# Fitting an antibody to a charged surface of uS7c

A surface that mixes positive and negative side chains poses an awkward problem: a charge that suits one residue may repel its neighbour, and buried polar groups need partners to replace water. The target here, small ribosomal subunit protein uS7c, presented such a surface of helices and loops to an antibody Fv. All structures and binding outcomes below were computed rather than measured.

Target sequence: MSRRSTAEKETAKSDPIYRNRLVNMLVNRILRHGKKSLAYRIIYRAMKNIQQKTEKNPLSVLRQAIRGVTPNVTVKTRRVGGSTYQVPIEIRSTQAKALAIRWLLGASRKRPPGRNMAFKLSYELMDAARENGNAIRKKEETHRMAEANRAFAHFR

Starting Fv: VH: EVQLLESGGGLVQPGGSLRLSCAASGFTDDNTVDSWVRQAPGKGLEWVSSIYGRDGRTYYADSVKGRFTISRDNSKNTLYLQMNSLRAEDTAVYYCARGELIPGFTLYSMDVWGQGTTVTVSS VL: QAVLTQPASLSASPGASASLTCTLRSGFNVGRADIYWYQQKPGSPPQYLLRYYSDSDKQQGSGVPSRFSGSKDASANAGILLISGLQSEDEADYYCMIKHGIYNVFGGGTKLTVL

Co-folded model of the target and the binder:
Amino acid sequence: MSRRSTAEKETAKSDPIYRNRLVNMLVNRILRHGKKSLAYRIIYRAMKNIQQKTEKNPLSVLRQAIRGVTPNVTVKTRRVGGSTYQVPIEIRSTQAKALAIRWLLGASRKRPPGRNMAFKLSYELMDAARENGNAIRKKEETHRMAEANRAFAHFR
Amino acid sequence: EVQLLESGGGLVQPGGSLRLSCAASGFTDDNTVDSWVRQAPGKGLEWVSSIYGRDGRTYYADSVKGRFTISRDNSKNTLYLQMNSLRAEDTAVYYCARGELIPGFTLYSMDVWGQGTTVTVSS
Amino acid sequence: QAVLTQPASLSASPGASASLTCTLRSGFNVGRADIYWYQQKPGSPPQYLLRYYSDSDKQQGSGVPSRFSGSKDASANAGILLISGLQSEDEADYYCMIKHGIYNVFGGGTKLTVL
């Protein structure tokens, strides 16, 4: 199945509320062992929380959050001449958004215990949309690491 | 009404250590965020560190990470800043500040400030 | 490349208005930032003035007169502190601050002189 075609068709079939590419990307990153109904439940609850708390369109908050966390560059370990280096790599738009979503979900899971995943995700998204939170921190750390290793960029 | 009072400033040699205290008159709870902010002579404000009441998580400016440790004793309602490996550029007035955050968010203001305590690092 | 840039000084007459700017570096978007403002008089600690995100999401500091207000200039990527009806007691240093990730980042401050 082609990724783009399948994602939009699955969004239309399995995302009856928002029919949105970014919502589908979130579903696919939360998805474990084929449990799409659980992933959708988590995301729809998070979106409802965002709407209730901010009185804004939750898709707008989601777009702002993903844009804020989307990196321009990442670092990868490369082996050159028996030595290893942390090499800055420019990153394509689709890959950068996927990384942003991974960071948002990771930051959500690490929020203090006592709340369900939908609550944690909603608050991480709201924070990120306003340039706050741990996913934003992860992007900043990655950019700083890329800048610190700029001299190794020709090893990509 | 919350009042904050810093103490523990003084003259210290480079490489030395000093511990600042900030006594607070109000409760520390899950929404409390306590911070240290410094101001070098004739310069602007620089955030140093914060500690969150809810889970005790600490955050540091890059300029002090690894050298400074923020902590709080809730039984004494006192905030601390342990400063090690002091450098000349750490010379400043150190303020403590308290604010509250919205639960689940990282947003807070620094509503209440102490009067400051002076740290001088010189040979 | 400071994250926040403020003019070093500004002068205005009593009764007039002063508009203090806080410009974010390229790569930051003022529309997505909460802009905090602090006042500091000589020999005194800073005092919280206000926070501005939008007209529907803002907070005035306790006891801060309504003649202090916040806004944003999106085309300049800047937060704005407006002080109307200037009084001699408004002569002070003014700092903006943003929260980014878990960091608090202050501007360099503007010295406001009221002539």

HC and LC mark the binder's heavy and light chains, each numbered sequentially rather than by an antibody convention.

## The CDR-H3 loop and light-chain contacts

In trial 1, predicted engagement of the target by the HC T106N variant waned sharply. HC Thr106, in CDR-H3, had rested against target Asp127 and hydrogen-bonded to it through the backbone. Asparagine replaces a branched hydroxyl side chain with a longer amide, but no reliable pose emerged to show why it fared badly in this background.

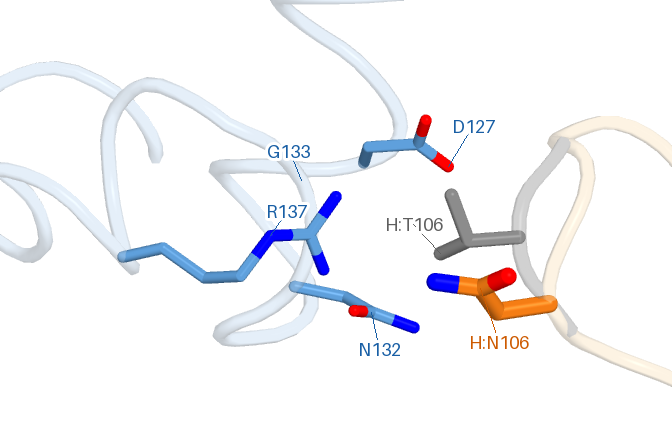
HC T106N near target Asp127, Asn132 and Arg137, with the old side chain gray, the new one orange and target residues blue. Here and below, any dashes link polar atoms that lie close in one sampled model; the discussion ignores those that don't recur across predictions.

In trial 2, the LC R51E + Y103L variant was expected to lose much of its affinity. Framework LC Arg51 had sat near the like-charged target Arg130, while LC Tyr103 in CDR-L3 hydrogen-bonded to target Arg144. Glutamate might have relieved the repulsion, whereas leucine has no side-chain hydrogen bond to offer. The variant could not be placed confidently, and the two effects could not be separated.

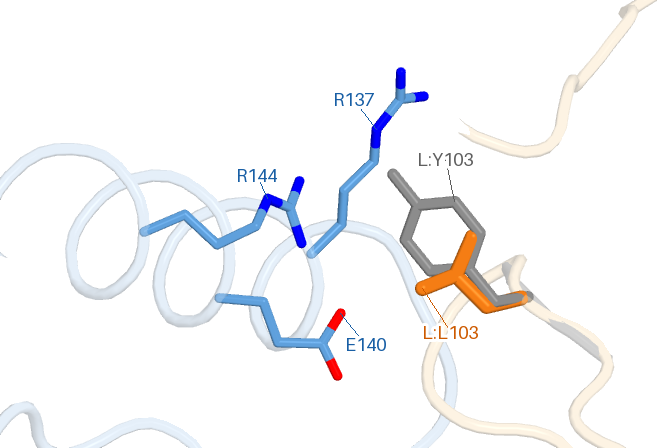
LC Y103L laid onto the earlier pose, beside target Arg137, Glu140 and Arg144.

In trial 3, HC T106G seemed to diminish predicted affinity greatly. Glycine removed the side chain that had leaned on target Asp127 and may have loosened the loop, although there was no dependable structure to confirm this.

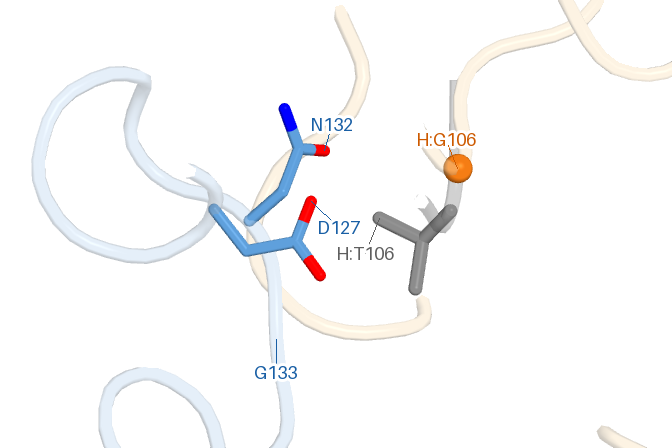
HC T106G laid onto the earlier pose, beside target Asp127, Asn132 and Gly133.

Modelling HC G104F in trial 4 suggested far poorer binding. The backbone of HC Gly104 had hydrogen-bonded to target Arg111, and the variant found no convincing pose. Perhaps this stretch of CDR-H3 lacked room for a ring or needed backbone angles that glycine adopts easily. The starting design remained the current lead.

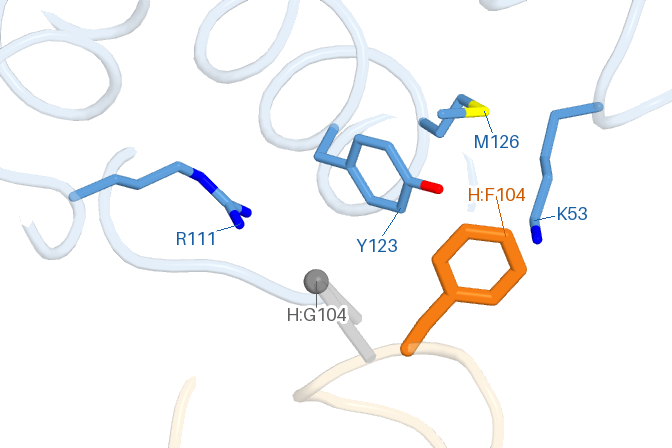
HC G104F laid onto the earlier pose, among target Lys53, Arg111, Tyr123 and Met126.

## CDR-H2 and the contacts around target Arg130 and Glu131

Trial 5 changed the binder by HC R54N, and what followed was a large predicted enhancement of binding. In CDR-H2, HC Arg54 had only grazed target Pro112, and the asparagine likewise just brushed target Arg115 and Tyr123. Elsewhere, HC Phe105 gained contact with target Thr54. These modest changes hardly explained so large a gain, though removing a positive charge near target arginines plausibly helped. This variant became the current lead.

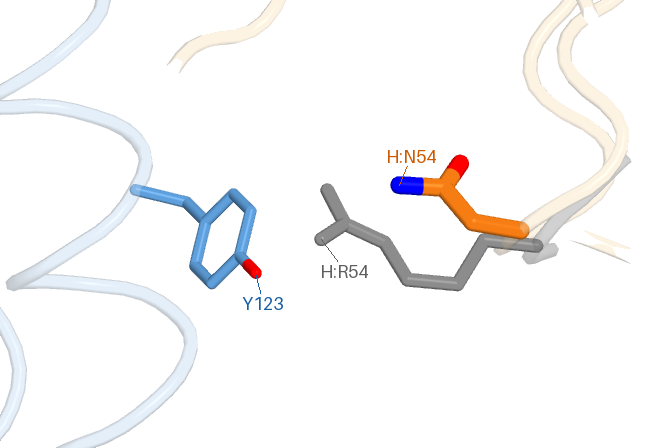
HC R54N near target Tyr123, with the old binder laid onto the new pose.

In trial 6, predicted engagement by the LC A33K + D57E variant intensified. LC Ala33 in CDR-L1 had lacked a steady partner, whereas lysine reached target Glu131 and formed a salt bridge. In CDR-L2, LC Glu57 kept the aspartate's bridges to target Lys56 and Arg130. HC Tyr59 gained a hydrogen bond to target Asn134, and LC Arg32 exchanged its bond to the target Gln64 backbone for contact with target Arg67. The added charge pair was an attractive explanation, but neither mutation was tested alone. Both were carried forward.

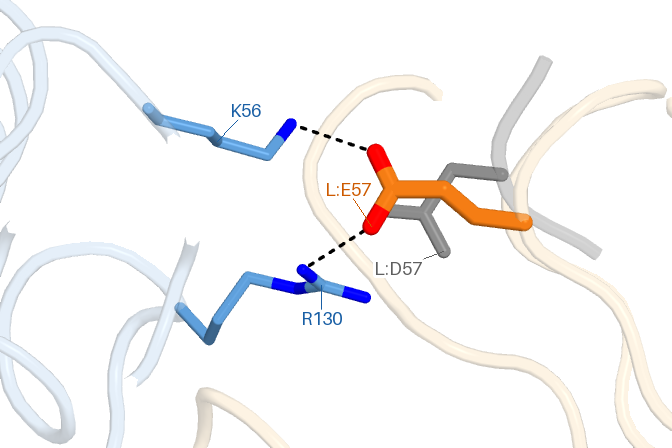
LC D57E beside target Lys56 and Arg130.

In trial 7, the HC F105V + LC D34E variant was expected to keep roughly the affinity of the current lead. HC Phe105 had lain against target Met126 and Arg130, while the smaller valine scarcely reached the arginine. LC Glu34 preserved the salt bridge to target Arg130. New contacts, from HC Asp30 to target Arg115 and from HC Thr106 to target Met126, may have offset the lost packing. Neither mutation was kept.

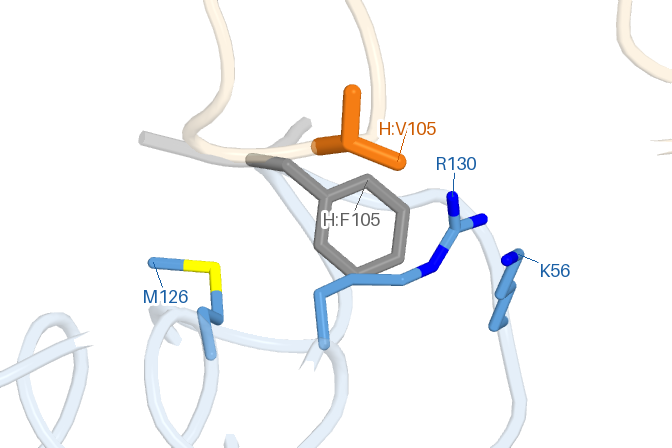
HC F105V among target Lys56, Met126 and Arg130.

In trial 8, HC and LC were left as they stood apart from LC G101H, which seemed to diminish predicted affinity severely. The backbone hydrogen bonds from this CDR-L3 position to target Glu131 and Gly133 survived, and the histidine added contacts with target Ile136, Arg137 and Glu140. However, neighbouring LC His100 lost its packing against target Glu131 and Ile136, and HC Phe105 lost target Met126. The new ring apparently gained its place at the expense of better interactions.

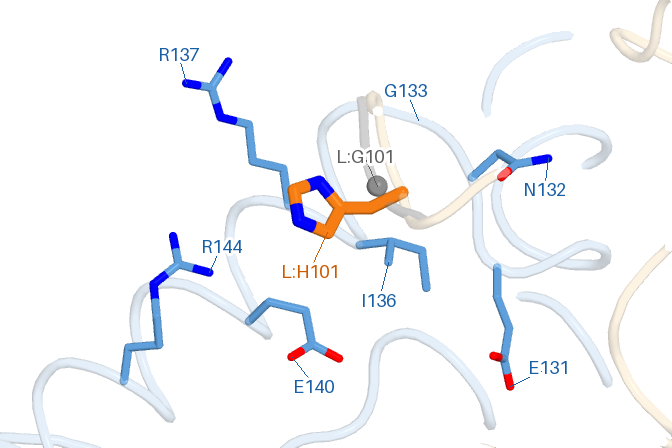
LC G101H beside target Glu131, Gly133, Ile136, Arg137 and Glu140.

Modelling LC R32K + K33Y in trial 9 suggested poorer binding. LC Lys32 retained the arginine's salt bridge to target Glu131 but left target Arg67. LC Tyr33 still touched target Glu131 but could not pair with its charge. The pose also shifted, taking HC Arg57 off target Pro112. Losing the bridge from LC position 33 was a plausible cause, though not an isolated one, and the current lead stood.

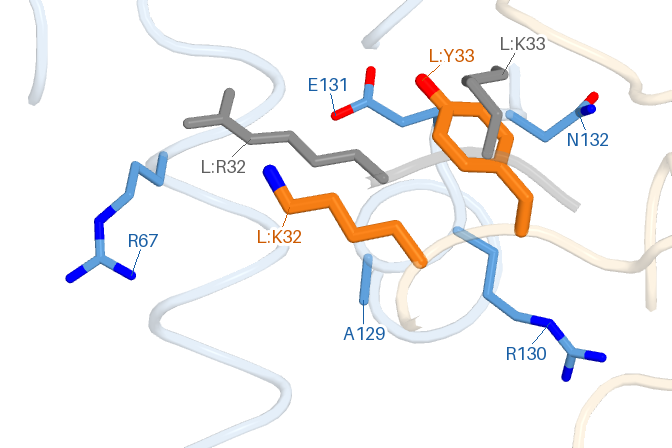
LC R32K + K33Y near target Arg67, Arg130 and Glu131.

## The heavy chain around target Asp127

Trial 10 changed the binder by HC R57K + T106E, and what followed was a large predicted impairment. HC Arg57 in CDR-H2 had bridged to target Asp127 and rested on target Pro112, whereas lysine merely skimmed target Asn134. In a shifted pose, HC Glu106 kept a backbone bond to target Asp127 but lost the threonine's packing there, while bonding to target Asn132 and Asn134 and pairing with target Arg137. Removing a salt bridge to the aspartate while placing an acid nearby may have outweighed these gains.

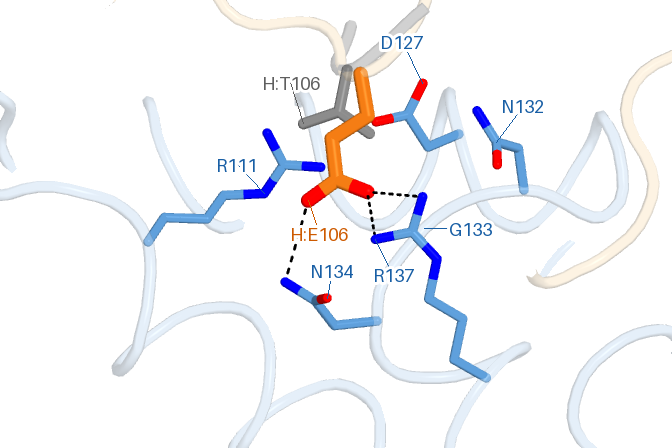
HC T106E near target Asp127, Asn132, Asn134 and Arg137, with the old binder laid onto the new pose.

In trial 11, predicted engagement by the HC T106N variant intensified. Like threonine, asparagine touched and hydrogen-bonded to target Asp127, but it also bonded to the backbone of target Tyr123. Next door, HC Phe105 gained contact with target Val61 and Ala129. The same mutation had fared very badly in trial 1, so the intervening mutations had presumably positioned the loop where the longer amide could find a partner. This variant became the current lead.

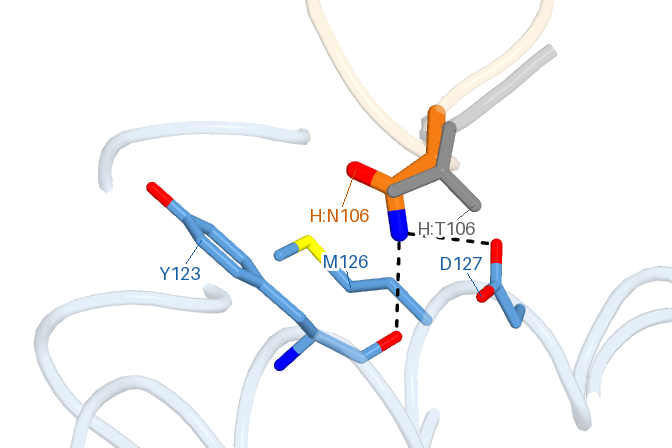
HC T106N beside target Tyr123, Met126 and Asp127.

In trial 12, the HC R57Q + LC K33N variant was expected to lose a great deal of affinity. HC Gln57 still lay against target Pro112 and LC Asn33 touched target Glu131, but the former salt bridges from these positions to target Asp127 and Glu131 were gone. HC Phe105 also lost part of its packing. Neutral amides appeared to be poor substitutes for this pair of cations, even though LC Arg32 picked up a bridge to target Glu131.

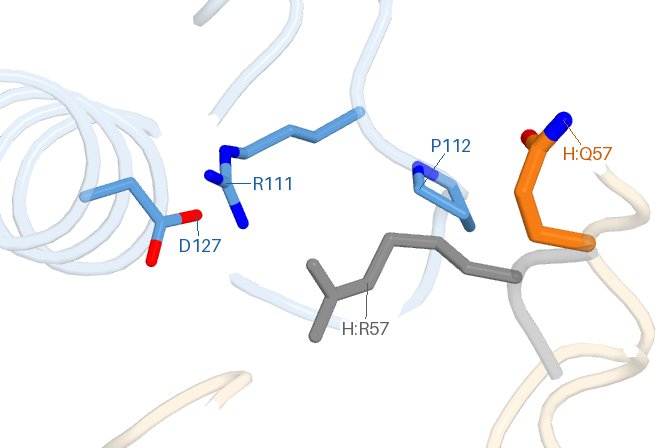
HC R57Q near target Arg111, Pro112 and Asp127.

## The light-chain loops and CDR-H2

In trial 13, LC R32W + E57R seemed to diminish predicted affinity greatly. Tryptophan left the arginine's partners, target Arg67 and Glu131, for a patch including target Val61, Gln64 and Ala129. LC Arg57 bonded to the backbone of target Lys53 but gave up the glutamate's bridges to target Lys56 and Arg130, and the binder shifted. Reversing a charge beside those basic residues was probably costly, though the bulky ring may have contributed.

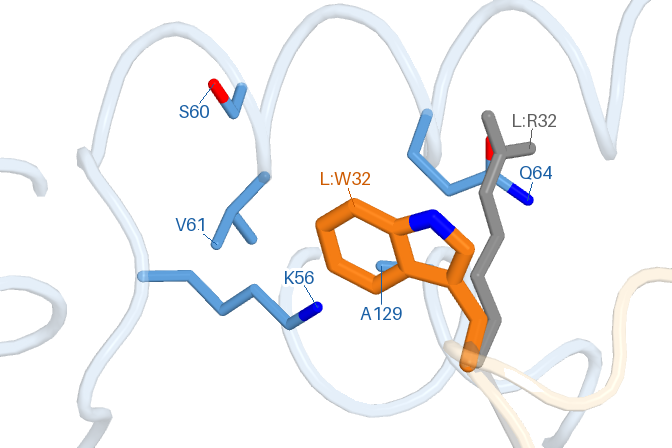
LC R32W among target Lys56, Ser60, Val61, Gln64 and Ala129, with the old binder laid onto the new pose.

Modelling LC Y103L in trial 14 suggested essentially unchanged binding, and it was not adopted. By then LC Tyr103 only grazed target Arg137, and leucine made no lasting contact. This cast suspicion on LC R51E in trial 2 without settling the matter, because in that background the tyrosine had still bonded to target Arg144.

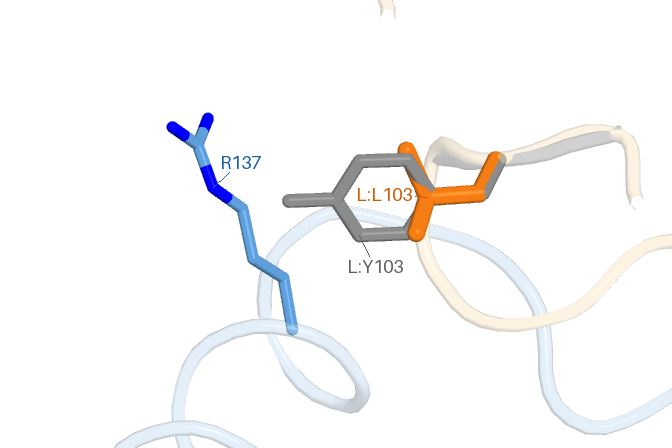
LC Y103L beside target Arg137.

Trial 15 changed the binder by LC R32P, with no net effect on predicted binding. Proline kept contact with target Glu131 and shed both the packing against target Arg67 and the closeness of like charges there. LC Tyr53 gained a hydrogen bond to target Gln64. Losses and gains seemingly balanced, and the current lead was retained.

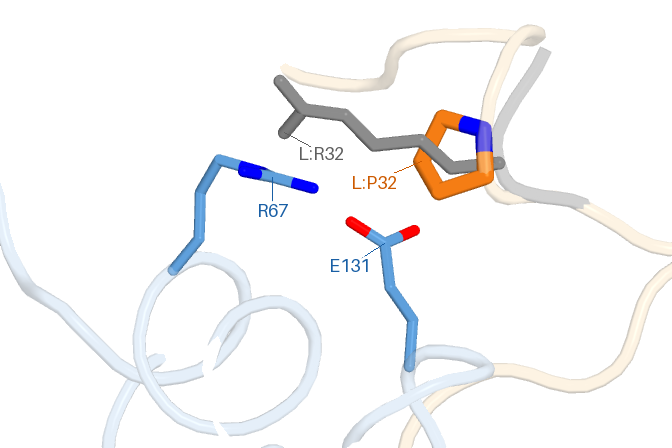
LC R32P near target Arg67 and Glu131.

In trial 16, predicted engagement by the HC R57K + LC F28I variant waned sharply. HC Lys57 held none of the arginine's contacts, and LC position 28 had no steady target partner before or after. HC Asn106 lost its bond to target Tyr123, and LC His100 lost packing against target Glu131 and Ile136. Lysine may have lacked the reach and broad guanidinium group needed at target Asp127, although LC F28I could also have disturbed CDR-L1 from within.

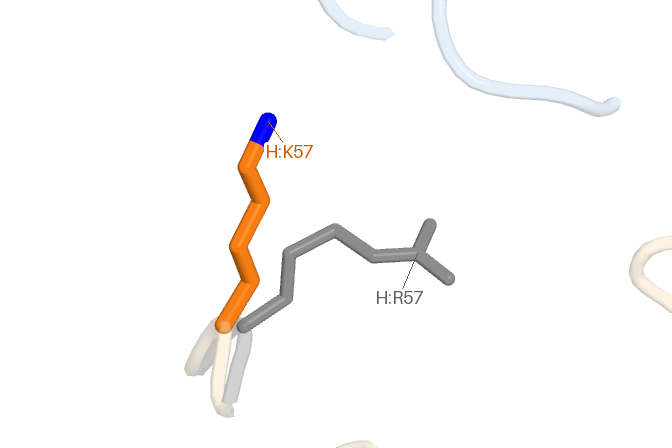
HC R57K with the old binder laid onto the new pose and no target residue near enough to draw.

## The interface as a whole

The best design came from trial 11 and carried HC R54N + T106N and LC A33K + D57E. It was predicted to bind far better than the starting Fv, with a confidently modelled interface.

Final Fv: VH: EVQLLESGGGLVQPGGSLRLSCAASGFTDDNTVDSWVRQAPGKGLEWVSSIYGNDGRTYYADSVKGRFTISRDNSKNTLYLQMNSLRAEDTAVYYCARGELIPGFNLYSMDVWGQGTTVTVSS VL: QAVLTQPASLSASPGASASLTCTLRSGFNVGRKDIYWYQQKPGSPPQYLLRYYSDSEKQQGSGVPSRFSGSKDASANAGILLISGLQSEDEADYYCMIKHGIYNVFGGGTKLTVL

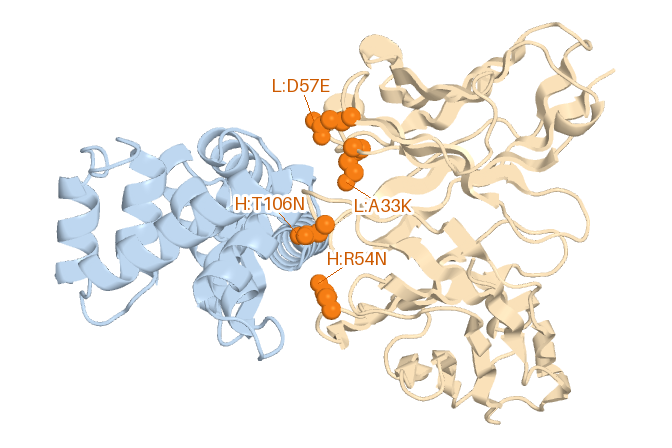
The final complex, with the target pale blue, the binder pale orange and the side chains that differ from the start as orange spheres.

The predictions favored charges matched to their local partners: acids at LC 34 and 57 facing target Arg130, the latter also reaching target Lys56, lysine at LC 33 facing target Glu131, and arginine at HC 57 facing target Asp127. Every replacement of those two cations fared worse, though always alongside another mutation. At HC 54, neutral asparagine was strongly preferred to arginine.

In CDR-H3, asparagine was favored at HC 106, but only with the other retained mutations in place. HC Phe105 supplied broad packing around target Val61, Met126 and Ala129, although valine had been tolerated in an earlier paired trial. In CDR-L3, LC His100 and the LC Gly101 backbone held the stretch from target Glu131 to Glu140. LC 32 and 103 were more forgiving, accepting proline and leucine respectively.

The predictions argued against bulky replacements for HC Gly104 or LC Gly101, against glycine at HC 106 and, less directly, against a positive charge at LC 57. They favored adding contacts in ways that left the existing salt bridges and neighbouring packing intact.